Nanobody variants against the toxin RelE

A helix-borne leucine with lysines close by marks this site on the target, the addiction module toxin RelE. All structures and binding effects described here are computed, and none has been measured.

Target sequence: MIEYSDNFLKEAKKLSKKYKLLKTDLKQAVNEILDNQDLGVYLGCDLYKKRVKNSSIPTGKSGGFRIIIYKQVEEKIILISIYSKNDKESLTDEELSELVNLHFNK

Starting nanobody sequence: EVQLVESGGGVVQPGRSLRLSCAASGFTFRISTMHWVRQAPGKGLEWIGNIDHLGDSYYNPSLKSLVTISRDDSTNTLYLQMNSLRAEDTAIYYCARSGGFIPPEGPDFNDLVSWGKGTLVTVSS

Predicted complex (target, then binder):
Amino acid sequence: MIEYSDNFLKEAKKLSKKYKLLKTDLKQAVNEILDNQDLGVYLGCDLYKKRVKNSSIPTGKSGGFRIIIYKQVEEKIILISIYSKNDKESLTDEELSELVNLHFNK
Amino acid sequence: EVQLVESGGGVVQPGRSLRLSCAASGFTFRISTMHWVRQAPGKGLEWIGNIDHLGDSYYNPSLKSLVTISRDDSTNTLYLQMNSLRAEDTAIYYCARSGGFIPPEGPDFNDLVSWGKGTLVTVSS
Repeated sequence: MIEYSDNFLKEAKKLSKKYKLLKTDLKQAVNEILDNQDLGVYLGCDLYKKRVKNSSIPTGKSGGFRIIIYKQVEEKIILISIYSKNDKESLTDEELSELVNLHFNK
Repeated sequence: EVQLVESGGGVVQPGRSLRLSCAASGFTFRISTMHWVRQAPGKGLEWIGNIDHLGDSYYNPSLKSLVTISRDDSTNTLYLQMNSLRAEDTAIYYCARSGGFIPPEGPDFNDLVSWGKGTLVTVSS
């Protein structure tokens, strides 16, 4: 079971205007998370960063999307943020903590 | 079990307005993106629009000026307001639920994982 944070949904809507195949890319990423438990790289504090190909551009995964995933043991999987590597280098620990807090404190 | 039950259909004169309701149960309504879809006699499915859990609505451009979608999370109810009805608006109107992210342009019909049985609207003199 996957939950989409308000921040994730807002970011995904913005990206979908620029990248028309985003829905397909997200569907594949969600299937990988649910079917294979592939959350990507652990960042600490129950956070993961998953690389997702951007099918709207001709290059490989290194120029694609990043999804920030929050998962506690035996809890829902929550998609916290999505960004394109071309638009943003990374999120700081403070930014990650703020996004998690916004989801739970809204 | 997931249930979506549409109501409010019937016979209505051209130029009139009509409000359809969809009562939802068996899933967490407040975090779901909800859709209206219609099918005119002898025609294919036509997506009308949706409303996401943020309260943002997106519409088929050809229908945008004629319809409004709203939701009431306290009663798990989805609404479709239709104005200035025409004979070509005669159709079965379906309430549907999607899984996953739906872009503003709307879903593919395969994204709609739960459907109501529909309610018939007949626009006739």

Numbering is sequential along each chain, not by an antibody scheme. The binder's CDR2 loop meets that leucine, L9, along with target D6, K10 and K13, while CDR3 reaches from target L9 to L26. Each trial alters the current lead, initially the starting nanobody.

Trial 1. What does L to I at position 54, in CDR2, do?

Result: Predicted affinity increases, and this variant becomes the current lead. Both side chains rest against target D6, L9 and K10, so the contacts do not explain the gain. Isoleucine branches nearer the backbone and may fit this surface better.

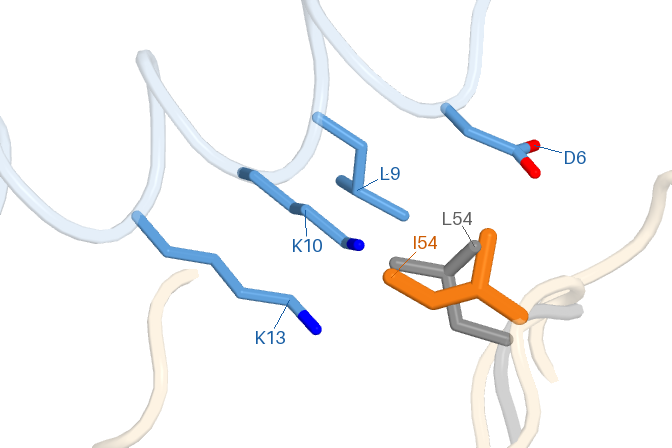
L to I at position 54, with the old side chain gray, the new one orange, and target D6, L9, K10 and K13 blue. Here and below, any dashes link polar atoms that lie close in one sampled model; the text follows the consensus of the predictions, so the two can differ.

Trial 2. What follows from F to I at position 101 with D to G at position 111, both in CDR3?

Result: Predicted affinity decreases sharply. In the current lead, F101 lies against target L9, A12, K13, S16, K23 and L26, while D111 forms salt bridges with target K23 and K27. Lacking both ring and charge, the variant cannot be placed reliably.

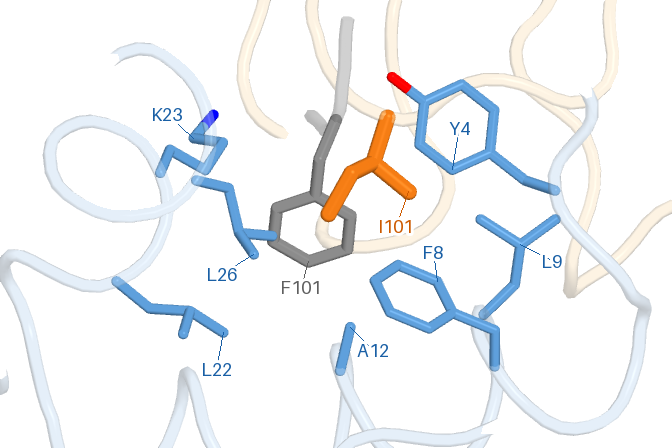
F to I at position 101, among target L9, A12, K23 and L26.

Trial 3. How does I to Y at position 31, in CDR1, fare with H to Q at position 53, in CDR2?

Result: Predicted affinity is essentially unchanged, and neither change is kept. Y31 reaches target E3 and Y4, where I31 had no steady partner, but Q53 lacks the histidine's hydrogen bonds to target D6 and the Y4 backbone. The binder shifts, and gains and losses may cancel.

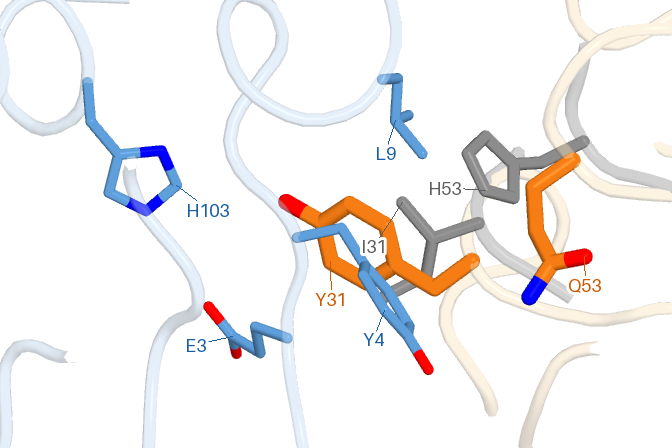
I to Y at position 31 and H to Q at position 53 near target E3, Y4, L9 and H103, with the old binder laid onto the new pose.

Trial 4. What about F to N at position 101 with D to S at position 108?

Result: There is a large decrease in predicted affinity. Small polar side chains replace the broad ring and the CDR3 acid that pairs with target K23, and no dependable binding position emerges. Either loss could be responsible.

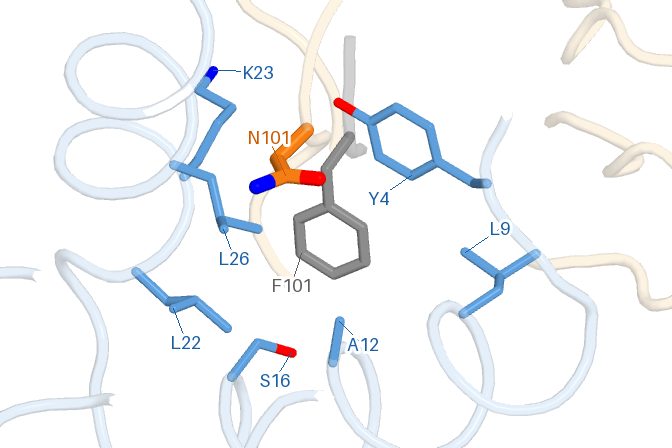
F to N at position 101, laid onto the earlier pose near target L9, A12 and L26.

Trial 5. What does I to Y at position 31 do alone?

Result: Predicted affinity increases, and Y31 joins the current lead. The longer aromatic side chain meets target E3 and H103, plausibly spanning a gap that isoleucine could not. Binder R30 also gains a salt bridge with target D6, although binder Y58 loses its packing against target K13.

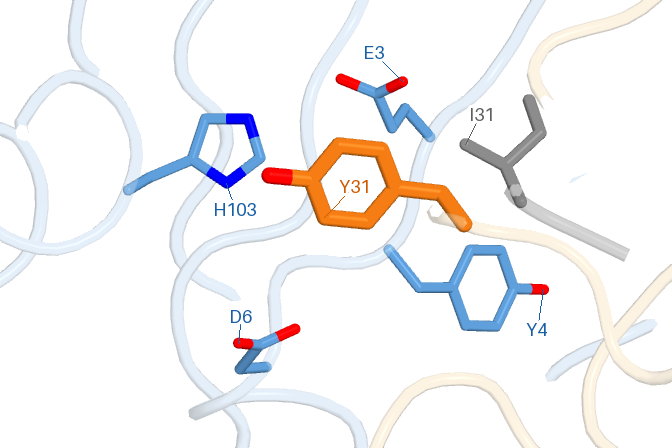
I to Y at position 31, beside target E3, Y4, D6 and H103.

Trial 6. What happens with P to N at position 103 and D to Q at position 108?

Result: Predicted affinity decreases greatly. Both original residues hold target K23, the proline by packing and the aspartate by charge. With neutral amides in their place, the binder's position becomes uncertain.

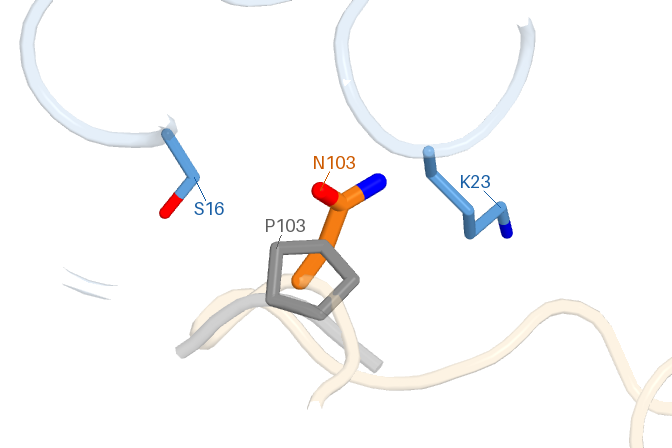
P to N at position 103, laid onto the earlier pose near target S16 and K23.

Trial 7. How does F to Y at position 101 compare?

Result: The change decreases predicted affinity. The binder adopts another pose, with Y101 against target R51, V52 and K53. The added hydroxyl may be poorly accommodated in the largely nonpolar patch around target L9 and L26.

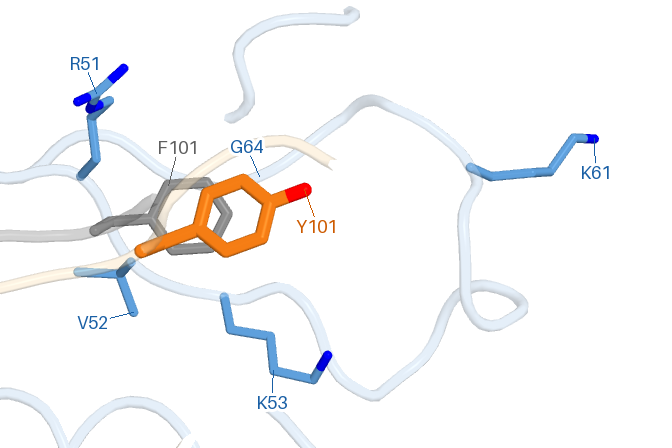
F to Y at position 101 near target R51, V52 and K53, with the old binder laid onto the new pose.

Trial 8. What does P to E at position 103 bring?

Result: Predicted affinity decreases steeply. Proline leans on target K23, whereas glutamate finds no lasting partner despite its complementary charge, and the binder sits differently. Proline's rigidity may help shape CDR3.

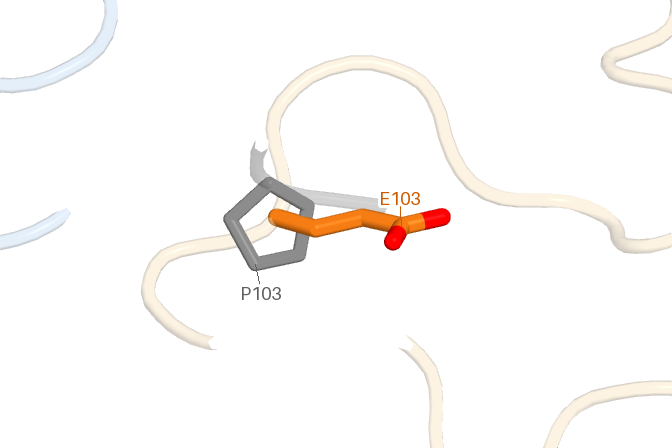
P to E at position 103, with the old binder laid onto the new pose and no target residue close enough to draw.

Trial 9. What about I to L at position 54 with E to P at position 105?

Result: The pair greatly decreases predicted affinity. In a different pose, residue 54 leaves target D6, L9 and K10 for K13 and K23, and the salt bridge from binder E105 to target K20 disappears. Leucine was compatible with the starting pose, which casts suspicion on the proline, but that change is not tested alone.

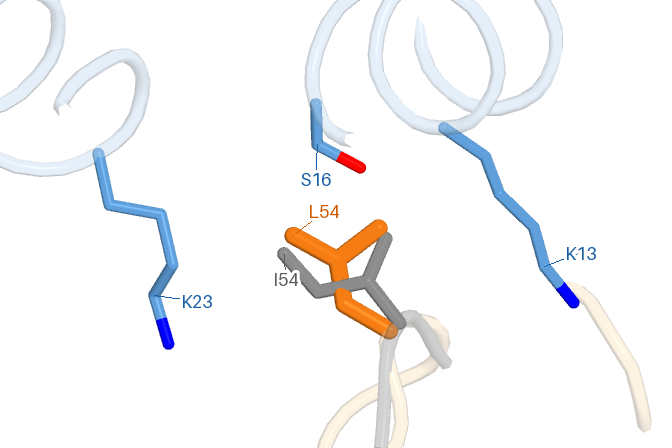
I to L at position 54 near target K13, S16 and K23, with the old binder laid onto the new pose.

Trial 10. What is the effect of T to A at position 28, in CDR1?

Result: Predicted affinity decreases. Threonine only grazes target E3 and K76, and alanine makes no steady contact. Such light contacts hardly explain the loss, so threonine may also support the loop.

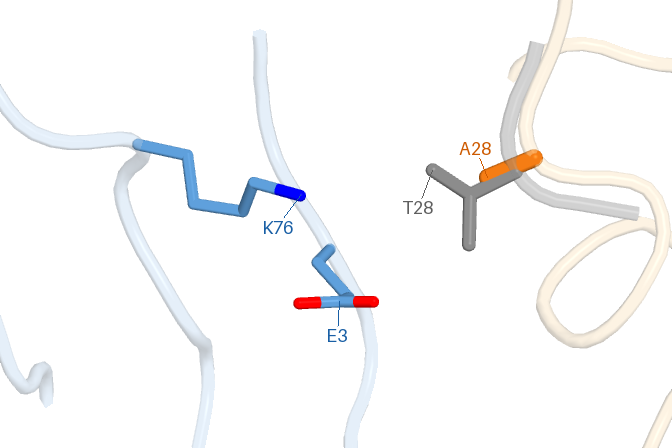
T to A at position 28, near target E3 and K76.

Trial 11. How does H to Q at position 53 fare with G to K at position 55?

Result: Predicted affinity increases, and both changes enter the current lead. Here glutamine's amide preserves the hydrogen bonds to target D6 and the Y4 backbone, and Q53 still meets target L9. Binder F101 gains a backbone hydrogen bond to target Y4. K55, like glycine, has no steady partner, but neither change can be credited separately.

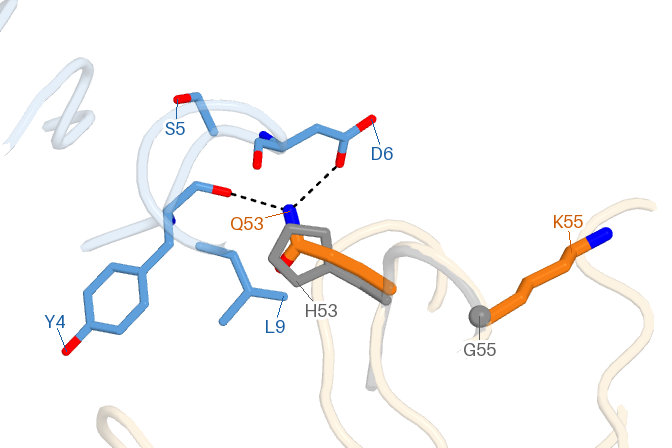
H to Q at position 53 and G to K at position 55, near target Y4, S5, D6 and L9.

Trial 12. What follows from D to F at position 52 with G to R at position 100?

Result: Predicted affinity decreases sharply, and the variant has no reliable placement. Binder D52 had touched target L9 and paired with K13, while binder G100 skimmed target Y4. The changes remove an acid and add bulk and positive charge facing a lysine-rich surface.

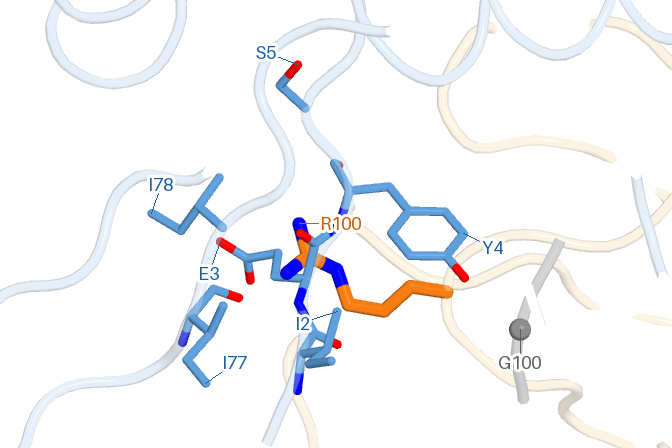
G to R at position 100, laid onto the earlier pose near target E3, Y4 and S5.

Trial 13. What happens with P to D at position 103 and D to G at position 108?

Result: A large decrease in predicted affinity follows. D103 forms a salt bridge with target K27, but both positions release target K23. The binder shifts, and its D52 trades target K13 for K23. The new charge pairs apparently cannot replace the old arrangement.

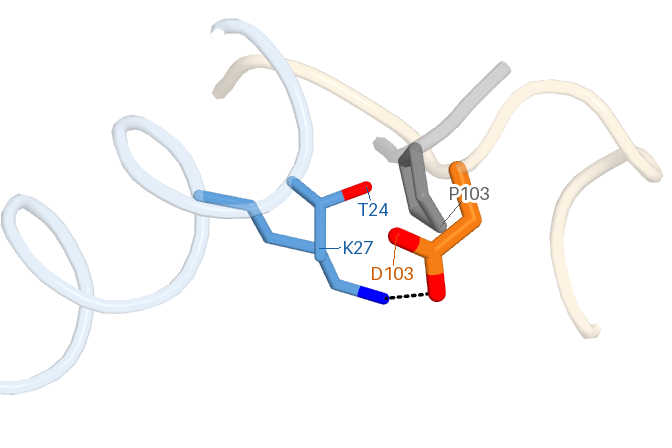
P to D at position 103 near target T24 and K27, with the old binder laid onto the new pose.

Trial 14. What does D to F at position 52 do alone?

Result: Predicted affinity decreases greatly, with no trustworthy pose. Phenylalanine cannot reproduce the salt bridge to target K13 and may crowd target L9. This change is thus damaging even without the arginine of trial 12.

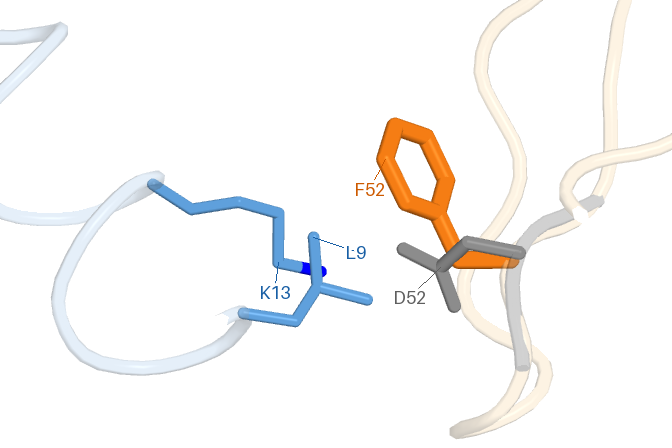
D to F at position 52, laid onto the earlier pose beside target L9 and K13.

Trial 15. How does F to L at position 101 compare?

Result: Predicted affinity decreases steeply, and the binder's placement becomes uncertain. Leucine is hydrophobic too, so the patch around target L9, A12 and L26 seems to need the ring's size and flat shape.

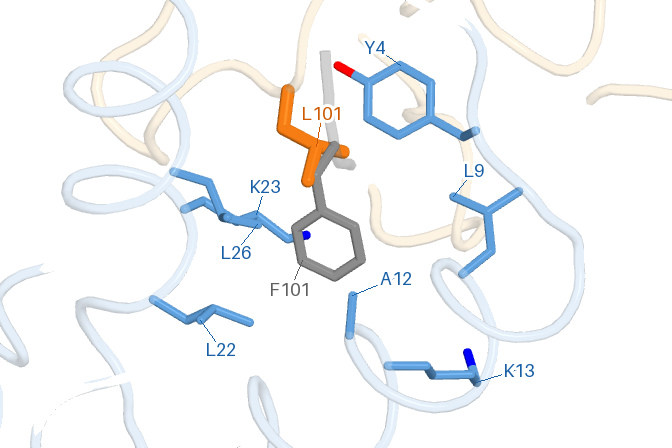
F to L at position 101, among target Y4, L9, A12 and L26.

Trial 16. What about T to K at position 28 with G to M at position 100?

Result: Together they sharply decrease predicted affinity. Both positions previously made only glancing contact. Now K28 pairs with target E3 but approaches the like-charged K76, and M100 meets target K27, V30 and N31. The binder shifts, perhaps to accommodate methionine, and its D52 loses target L9 and K13.

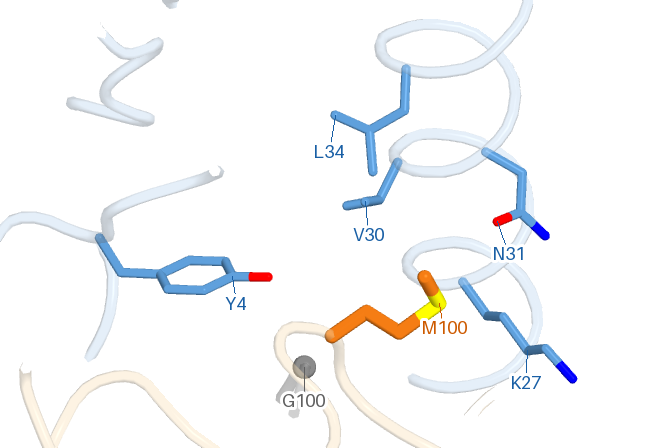
G to M at position 100, near target Y4, K27, V30 and N31.

Trial 17. What comes of F to V at position 101 with D to W at position 108?

Result: Predicted affinity decreases by a wide margin. Valine reaches only target Y4 and L26, missing most of the ring's partners, and tryptophan gives up the salt bridge to target K23. In the shifted pose, binder D111 also loses target K23 and K27.

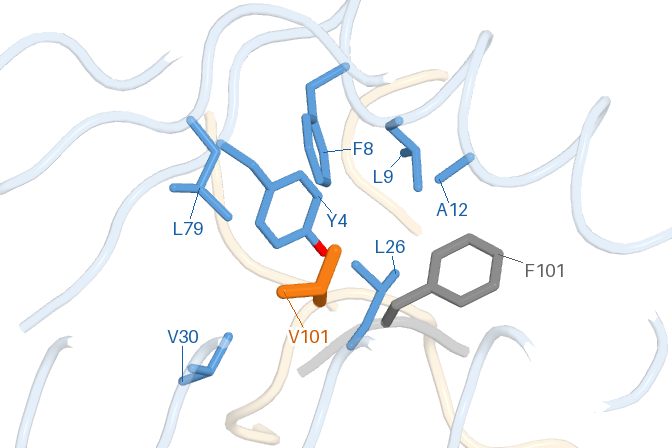
F to V at position 101, near target Y4, L9, A12 and L26.

Trial 18. How does P to Q at position 103 fare with P to V at position 104?

Result: The decrease in predicted affinity is large, and no reliable pose emerges. P103 had rested on target K23 and P104 had brushed target S16. Replacing both prolines may leave CDR3 too flexible.

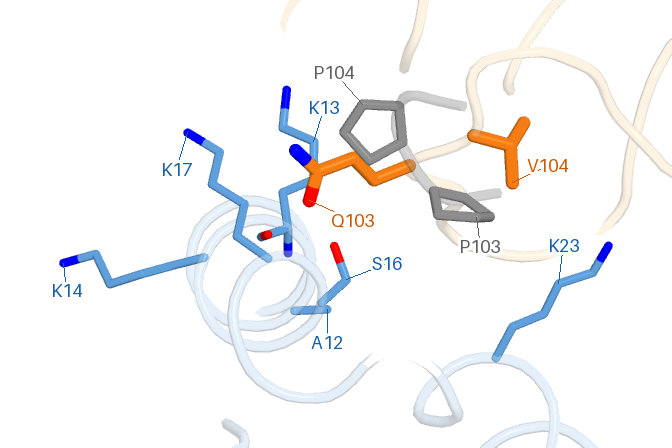
P to Q at position 103 and P to V at position 104, laid onto the earlier pose near target K13, S16 and K23.

The best design is the variant from trial 11, with Y31, Q53, I54 and K55. Its predicted affinity is far above that of the start, and its interface is modelled with confidence.

Final sequence: EVQLVESGGGVVQPGRSLRLSCAASGFTFRYSTMHWVRQAPGKGLEWIGNIDQIKDSYYNPSLKSLVTISRDDSTNTLYLQMNSLRAEDTAIYYCARSGGFIPPEGPDFNDLVSWGKGTLVTVSS

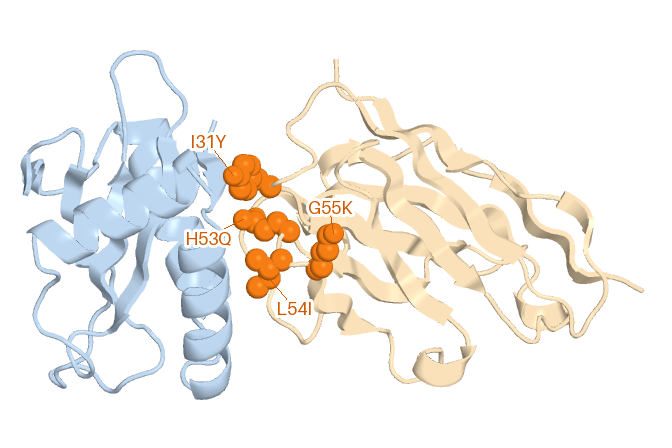
The final complex, with the target pale blue, the binder pale orange and side chains that differ from the start as orange spheres.

Against this target, the predictions favor phenylalanine at binder position 101, covering the patch around target L9, A12 and L26. Around it they favor acids facing the target's lysines: D52 and D56 for K13, E105 for K20, D108 for K23, and D111 for K23 and K27. Of these acids, only D52 is tested alone. They also favor proline at 103, isoleucine at 54, tyrosine at 31, threonine at 28, and a hydrogen-bonding glutamine at 53 when accompanied by lysine at 55.

They disfavor smaller or more polar side chains at 101, a bulky ring at 52 and replacement of P103. Removing CDR3 acids or enlarging G100 also looks unfavorable, though that evidence comes only from paired changes.